# Reading a minibinder's interface with a Streptomyces restriction endonuclease

A leucine juts from a helix of this Streptomyces restriction endonuclease, in a small nonpolar patch bordered by arginines and acidic residues. A 64-residue minibinder is modelled against that site. All structures and binding outcomes here are computed predictions, not measurements.

Target sequence: MSDTHVVLHDPDGRIEAKLPLDRRSHECLVKAVLAWGSDPCLRAADYHQIALQLTGAARAVAHDARAIAHRLPDRHPARALADLVLEDTERRLTTPPRGTVRCVQGRALLVRTLYERLDRLTEARPRSRPTPVRTAQGHRRLRPEPRPPRPSPLREAGPPHGNPALTAHWAKRASEALDVDETD

Starting binder: SSEPARILERTAEKFEALADLGDPEIAEEALRVGEDYFKFLAPEDDEELAERIREVLEELRRRR

The two are predicted to dock like this:
């Protein structure tokens, strides 16, 4: 279990740094789900799987957002709103997801809201001067476009539900449901 | 059911309290986030809770 060989075999973090696709996968799934105009009539098991992916995404974003928020003063405006959203997110995610379209869309909106908070926190974060000399060998994984970093070196509760391949799979399935709805 | 309704009201009070802190930027954003939060919260089979959510949404919109 602790022998995550990709992490251990990647001392430079090059392979893990190439996993920034989590946000893109999350956004694809969220956009597809929120674009449903009416119930796409998927099976309850499919809704449940989509809800699980969105739950994992919400937890991953909340974890990153909390890490940034804790670096801001308590009364900073971006932190105050993020703390409220994060507290409510934690409470809401203790409720098991239902296999319904409404639960899925509610979780998708939650993920979108969390990404909005993450962006506001990232903009508010005091920018430390990184150590640019360390990129001599690897790619510029710490490039000027600061994607939400994974400041959690221990990703405990790491996102087993945040597998990008599974999220992309369900994003494709959700988009295909749009196509069926359009063609009747 | 009364328990989900109480959770709903407490959550709305938190967004409103944050809006009342007198920071105009955070107030506008808090009310918008609160409105989005409640938009998809309505249950399918609890009309009483759905009505309460609708009332909360109207109040949040009125304060924006």
């Amino acid at each position: 279990m602790s022998d995550t060989h990709v992490v251990l075999h990647d001392p430079d973090g090059r392979i893990e740094a190439k996993l920034p696709l989590d946000r893109r996968s999350h956004e694809c799934l969220v956009k597809a789900v929120l674009a449903w105009g009416s119930d796409p009539c998927l099976r309850a098991a499919d809704y449940h799987q989509i809800a699980l992916q969105l739950t994992g995404a919400a937890r991953a974003v909340a974890h990153d957002a909390r890490a940034i928020a804790h670096r801001l003063p308590d009364r900073h405006p971006a932190r105050a709103l993020a703390d409220l959203v994060l507290e409510d997110t934690e409470r809401r995610l203790t409720t098991p997801p239902r296999g319904t379209v409404r639960c899925v869309q509610g979780r998708a909106l939650l993920v979108r809201t969390l990404y909005e908070r993450l962006d506001r926190l990232t903009e508010a974060r005091p920018r430390s001067r990184p150590t640019p000399v360390r990129t001599a060998q690897g790619h510029r994984r710490l490039r000027p476009e600061p994607r939400p970093p994974r400041p959690s070196p221990l990703r405990e509760a790491g996102p087993p539900h945040g597998n990008p391949a599974l999220t992309a799979h369900w994003a494709k399935r959700a988009s295909e449901a749009l196509d069926v709805d359009e063609t009747d | 059911s009364s328990e989900p309704a109480r959770i709903l009201e407490r959550t709305a009070e938190k967004f409103e309290a944050l809006a009342d802190l007198g920071d105009p930027e955070i107030a506008e954003e808090a009310l918008r986030v609160g409105e989005d939060y409640f938009k998809f919260l309505a249950p399918e089979d609890d009309e009483e809770l759905a009505e309460r959510i609708r009332e909360v949404l109207e109040e949040l919109r009125r304060r924006r």

Each step makes one change to the reference, the best binder so far.

## Step 1: F15S

Problem: On binder helix 1, F15 rests against target L81 and L84. Is F15S predicted to gain or lose affinity relative to the start?

Solution: It loses affinity. The variant cannot be placed reliably, probably because serine is too small and polar to cover the leucines.

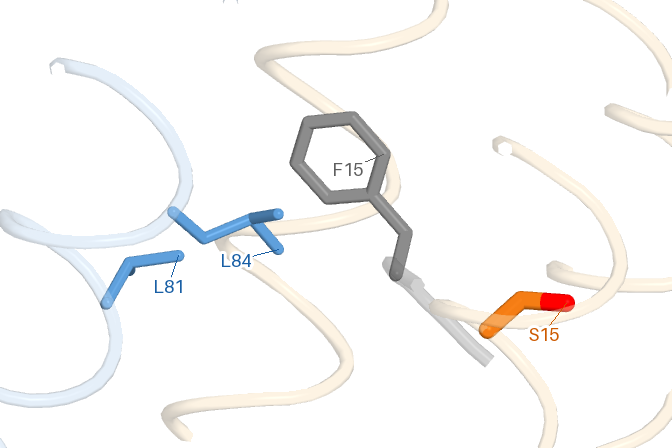
F15S, overlaid on the earlier pose, with the old side chain gray, the new one orange, and target L81 and L84 blue. Only one of the repeated predictions is pictured each time, with dashes for its possible hydrogen bonds; some don't hold up in repeat predictions, and the text doesn't count them.

## Step 2: E29K

Problem: On binder helix 2, E29 touches target L81 and forms a salt bridge with R117. Is E29K predicted to be a stronger binder or a weaker one?

Solution: A far weaker one, with no dependable pose. R117 likely repels the new positive charge.

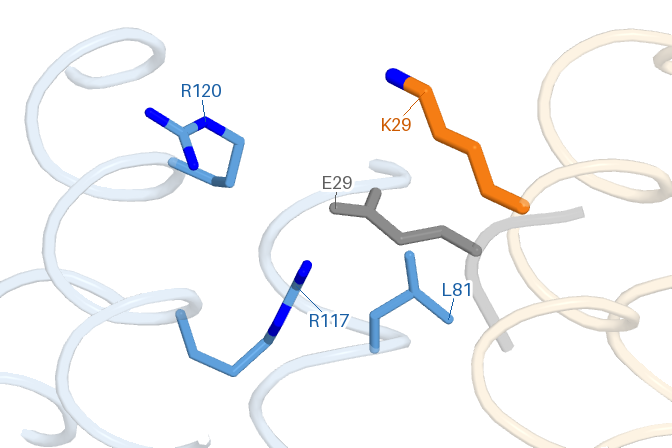
E29K beside target L81, R117 and R120.

## Step 3: E16F

Problem: E16, on binder helix 1, has no lasting contact with the target. Would E16F tighten or loosen the modelled grip?

Solution: Tighten it, so this becomes the reference. F16 makes no lasting contact either, and binder A42 and E44 lose touch with target R102. The contacts do not explain the gain.

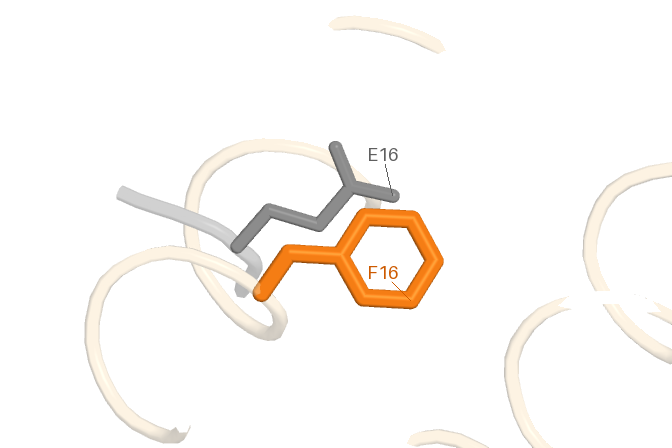
E16F, with no target residue near enough to draw.

## Step 4: L41I

Problem: Binder loop residue L41 leans on target R92. Would L41I improve predicted binding?

Solution: Probably not; it looks worse. I41 only grazes R92, and binder E29 loses its packing against target L81 and R117. Branching nearer the backbone may shorten the side chain's reach.

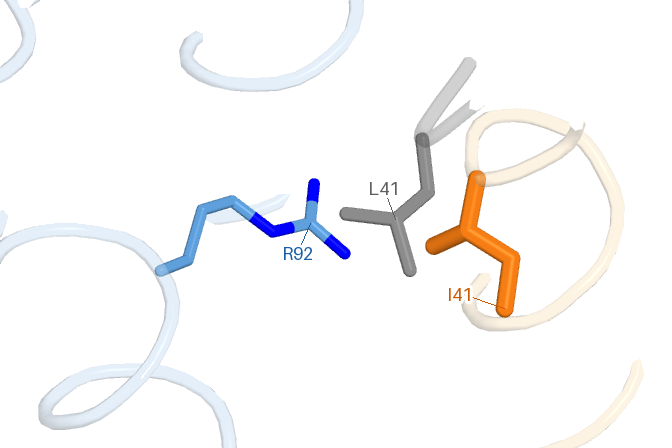
L41I beside target R92.

## Step 5: Y37I

Problem: Y37, on binder helix 2, lies against target D88. With Y37I, is the binder expected to hold on any differently?

Solution: Yes, it holds on better, and the change is kept. I37 touches target V85 and D88, and its backbone hydrogen-bonds to R92. Binder A42 regains its backbone hydrogen bond to target R102. A compact nonpolar group seems to suit the space by V85.

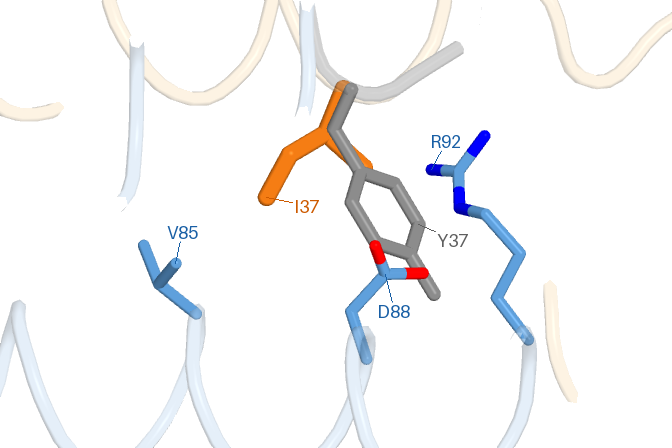
Y37I with target V85, D88 and R92.

## Step 6: I37W

Problem: Binder I37 now meets target V85, D88 and R92. Does I37W gain or lose computed affinity?

Solution: It loses affinity. Tryptophan keeps V85 and D88 and reaches target T89 and L110, but the backbone bond to R92 goes. Its bulk may shift the helix, so touching more need not mean fitting better.

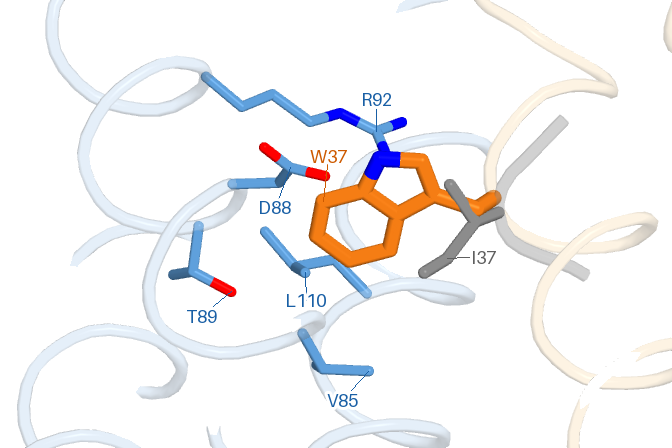
I37W among target V85, D88, T89, R92 and L110.

## Step 7: L18K

Problem: L18, on binder helix 1, covers target A80 and L81. Which better describes L18K in the prediction, stronger or weaker?

Solution: Much weaker. K18 lies against target L84 instead, binder F15 leaves L81, and binder R32 loses its salt bridge to target E116. A charge is probably unwelcome on this nonpolar patch.

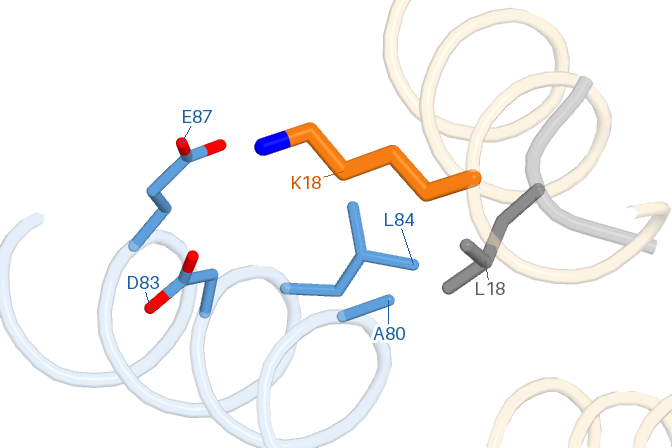
L18K, with the old binder overlaid on the new pose, near target A80, D83, L84 and E87.

## Step 8: V33W

Problem: V33, on binder helix 2, sits against target L81. Would V33W tighten or loosen the predicted grip?

Solution: Loosen it greatly. No reliable binding arrangement emerges, suggesting that tryptophan is too large to fit between the helices.

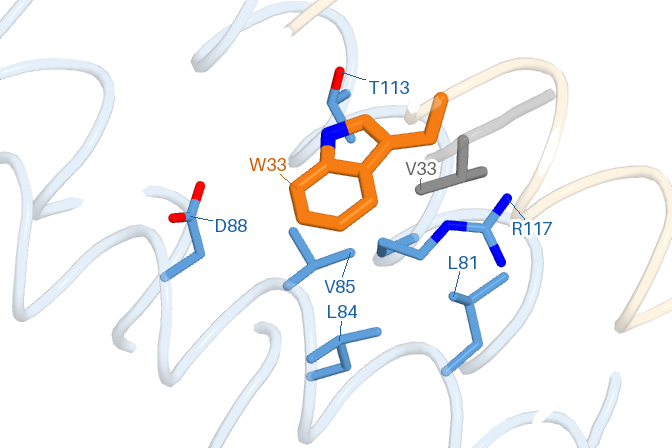
V33W among target L81, L84, V85, D88, T113 and R117.

## Step 9: V33E

Problem: V33E puts an acid in place of the same binder valine, beside target L81. Would it improve modelled binding?

Solution: Probably not; it looks far worse. E33 touches target L81 and T113 and forms a salt bridge with R117, but sits near the acidic E116. Binder E29 also loses packing against L81 and R117. Repulsion and partial burial of the charge may outweigh the new bridge.

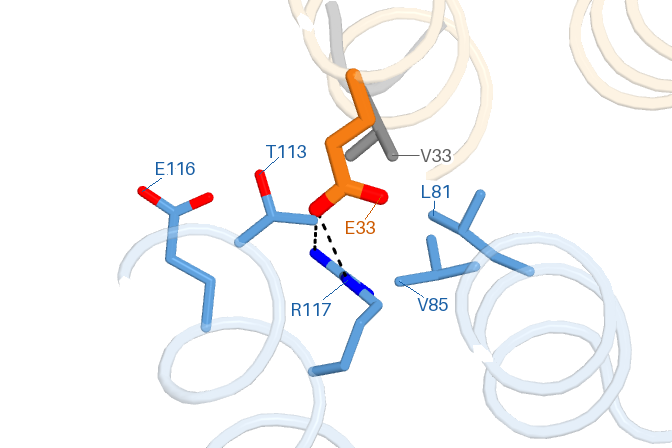
V33E with target L81, V85, T113, E116 and R117.

## Step 10: R32N

Problem: R32, on binder helix 2, forms a salt bridge with target E116 while lying near the like-charged R117. Does R32N alter the predicted hold?

Solution: Yes, the hold weakens sharply. N32 makes no persistent contact, and binder A42 loses its backbone bond to target R102. Here the attraction to E116 apparently outweighs any repulsion from R117.

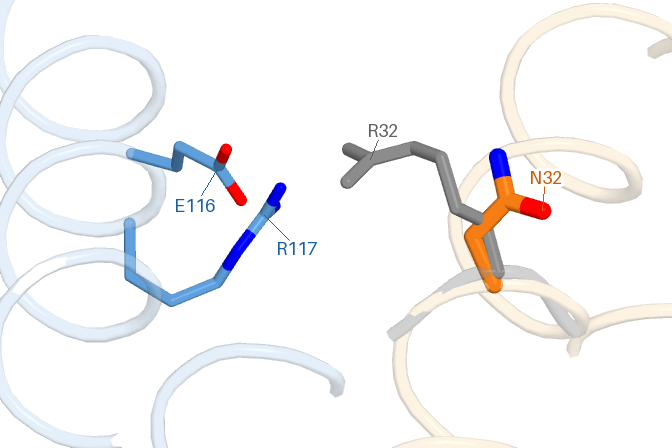
R32N beside target E116 and R117.

## Step 11: A30F

Problem: A30, on binder helix 2, only brushes target L81. Is A30F expected to gain or lose affinity?

Solution: It loses a great deal. F30 settles against L81, but binder L18 shifts from L81 to L84, and binder E29 leaves target R120. The ring seems to crowd out existing packing.

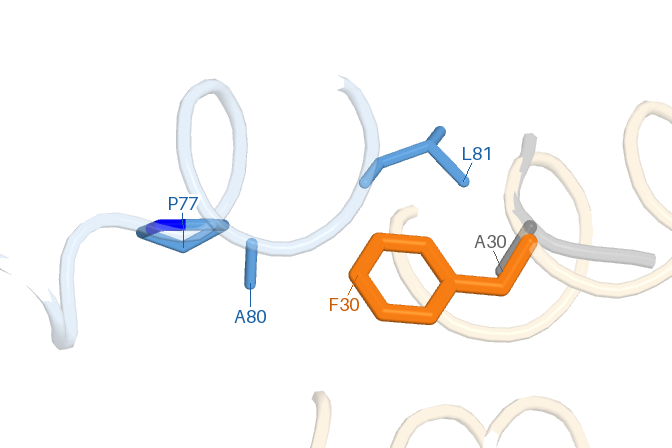
A30F near target P77, A80 and L81.

## Step 12: K14I

Problem: K14, on binder helix 1, lies along target L84 and forms a salt bridge with E87. Is K14I modelled as a stronger binder or a weaker one?

Solution: A far weaker one, whose placement is uncertain. A flexible chain with a charged tip may suit this edge of the nonpolar patch better than a branched hydrocarbon does.

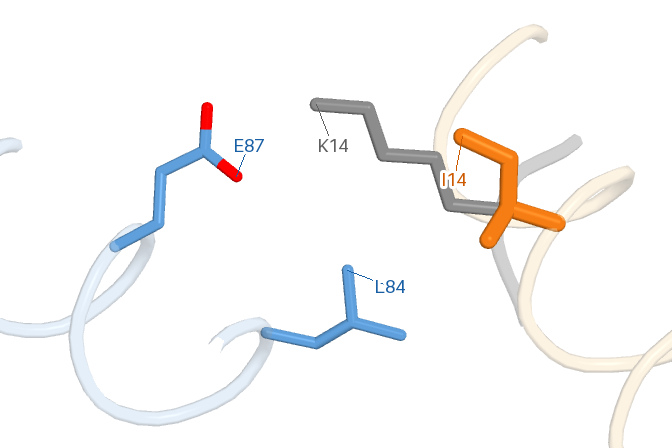
K14I, overlaid on the earlier pose, beside target L84 and E87.

## Step 13: F40W

Problem: Binder loop residue F40 lies across target Q105, G106 and L109. Would F40W tighten or loosen the computed grip?

Solution: Neither, likely, so F40 stays. W40 keeps those contacts and adds target R102, while binder D36 loses a salt bridge to target R112. This surface appears to accept either ring.

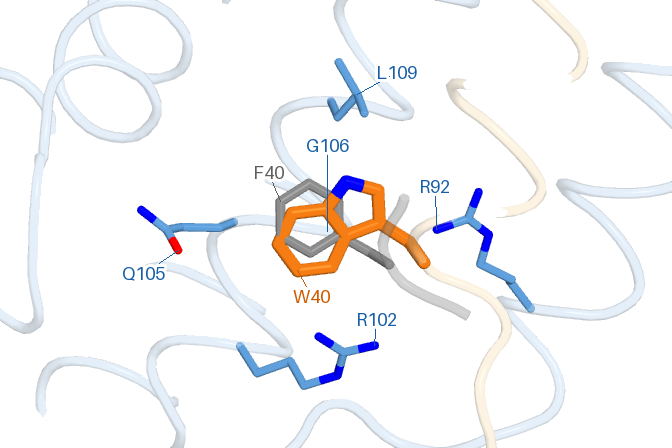
F40W with target R92, R102, Q105, G106 and L109.

## Step 14: F15L

Problem: F15, on binder helix 1, still contacts target L81 and L84. Would F15L improve predicted binding?

Solution: Probably, yes, and by a wide margin, making this the reference. L15 keeps only L84, but binder L18 and L21 now reach target P77, and binder V33 reaches target V85. The binder gives up the K14 salt bridge to E87 and the packing of E29 against L81 and R117. A smaller side chain that remains nonpolar may let the helices seat more snugly.

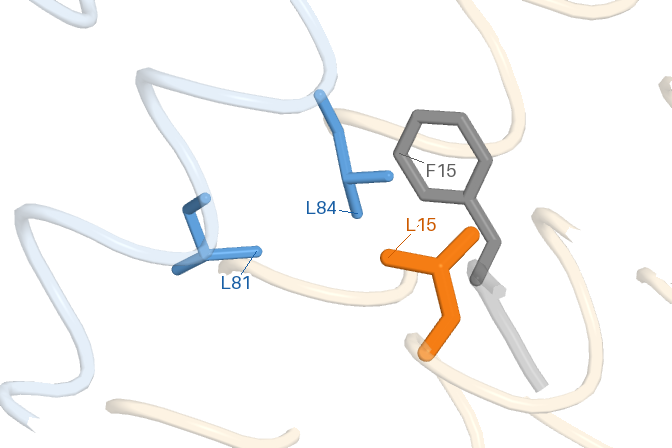
F15L beside target L81 and L84.

## Step 15: T11N

Problem: T11, on binder helix 1, touches target L84. With T11N, does the modelled binder hold on any differently?

Solution: Not really, and T11 stays. N11 still touches L84. Binder R10 gains a salt bridge to target E87 while binder I37 loses L84, shifts that may offset each other.

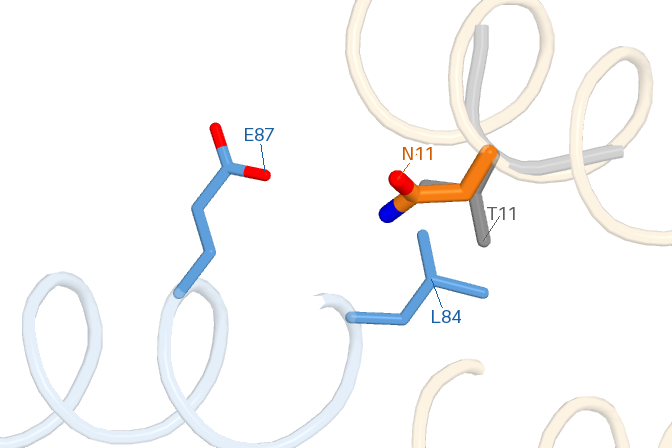
T11N near target L84 and E87.

## Step 16: E29Q

Problem: E29, on binder helix 2, now forms a salt bridge with target R117 and leans on R120. Does E29Q gain or lose predicted affinity?

Solution: Neither, so E29 stays. Q29 hydrogen-bonds to R117 and touches L81 and R120, while binder D36 loses its bridge to target R112. A neutral hydrogen-bonding partner for R117 seems sufficient.

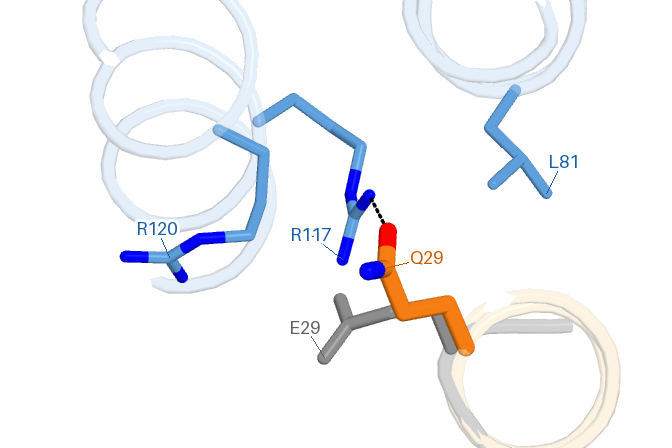
E29Q with target L81, R117 and R120.

## Step 17: K39P

Problem: K39, at the end of binder helix 2, rests on target L109. Is K39P expected to bind more strongly or more weakly?

Solution: Neither; it comes out about equal, and K39 stays. P39 has no lasting target contact. Binder F40 gains target R92, binder L21 leaves P77, and binder D36 loses its bonds to R112 and T113. Proline may be tolerated because the helix ends here.

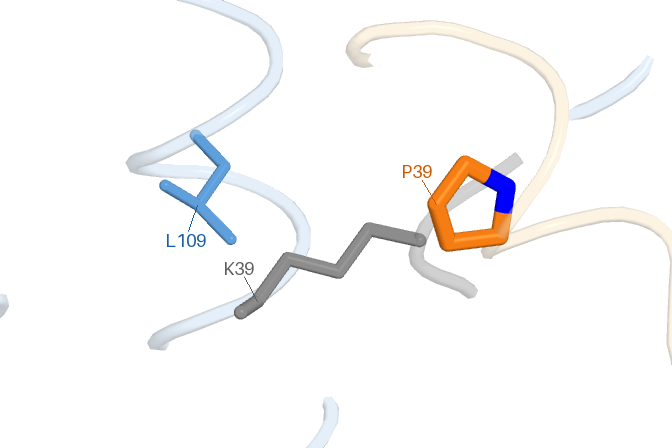
K39P beside target L109.

## What the target wants

The best design overall is F15L/E16F/Y37I, predicted to bind far better than the start and with a confidently modelled interface.

Final binder: SSEPARILERTAEKLFALADLGDPEIAEEALRVGEDIFKFLAPEDDEELAERIREVLEELRRRR

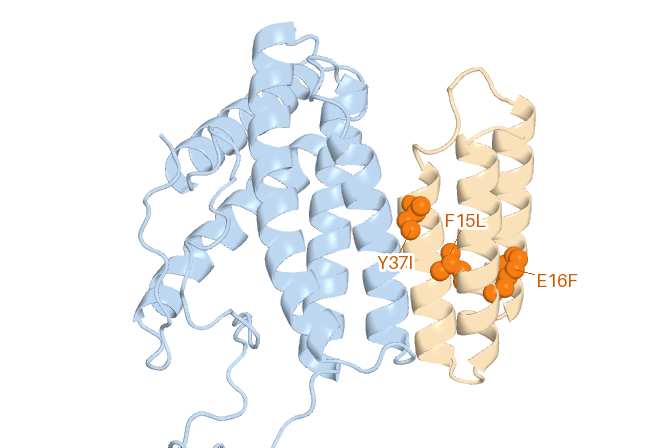
The final complex, with the target pale blue, the binder pale orange and the F15L/E16F/Y37I side chains as orange spheres.

The predictions favor moderately sized nonpolar side chains over target P77, A80, L81, L84 and V85. Binder L15, L18, V33 and I37 form this core, with L21 and I26 at its edge and a small alanine at 30. Beyond it, either phenylalanine or tryptophan at binder position 40 covers target Q105, G106 and L109.

Around the rim, they favor glutamate or glutamine at binder position 29, facing target R117. They also favor keeping binder K14 and R32, although both changes there precede F15L and neither residue's salt bridge persists in the final model. Binder F16 helps for reasons the contacts do not reveal, while positions 11 and 39 tolerate the changes tried.

On the binder, the predictions argue against serine at 15, lysine at 18 or 29, glutamate at 33, large rings at 30, 33 or 37, and isoleucine at 41. Within the core, they reward fit over size.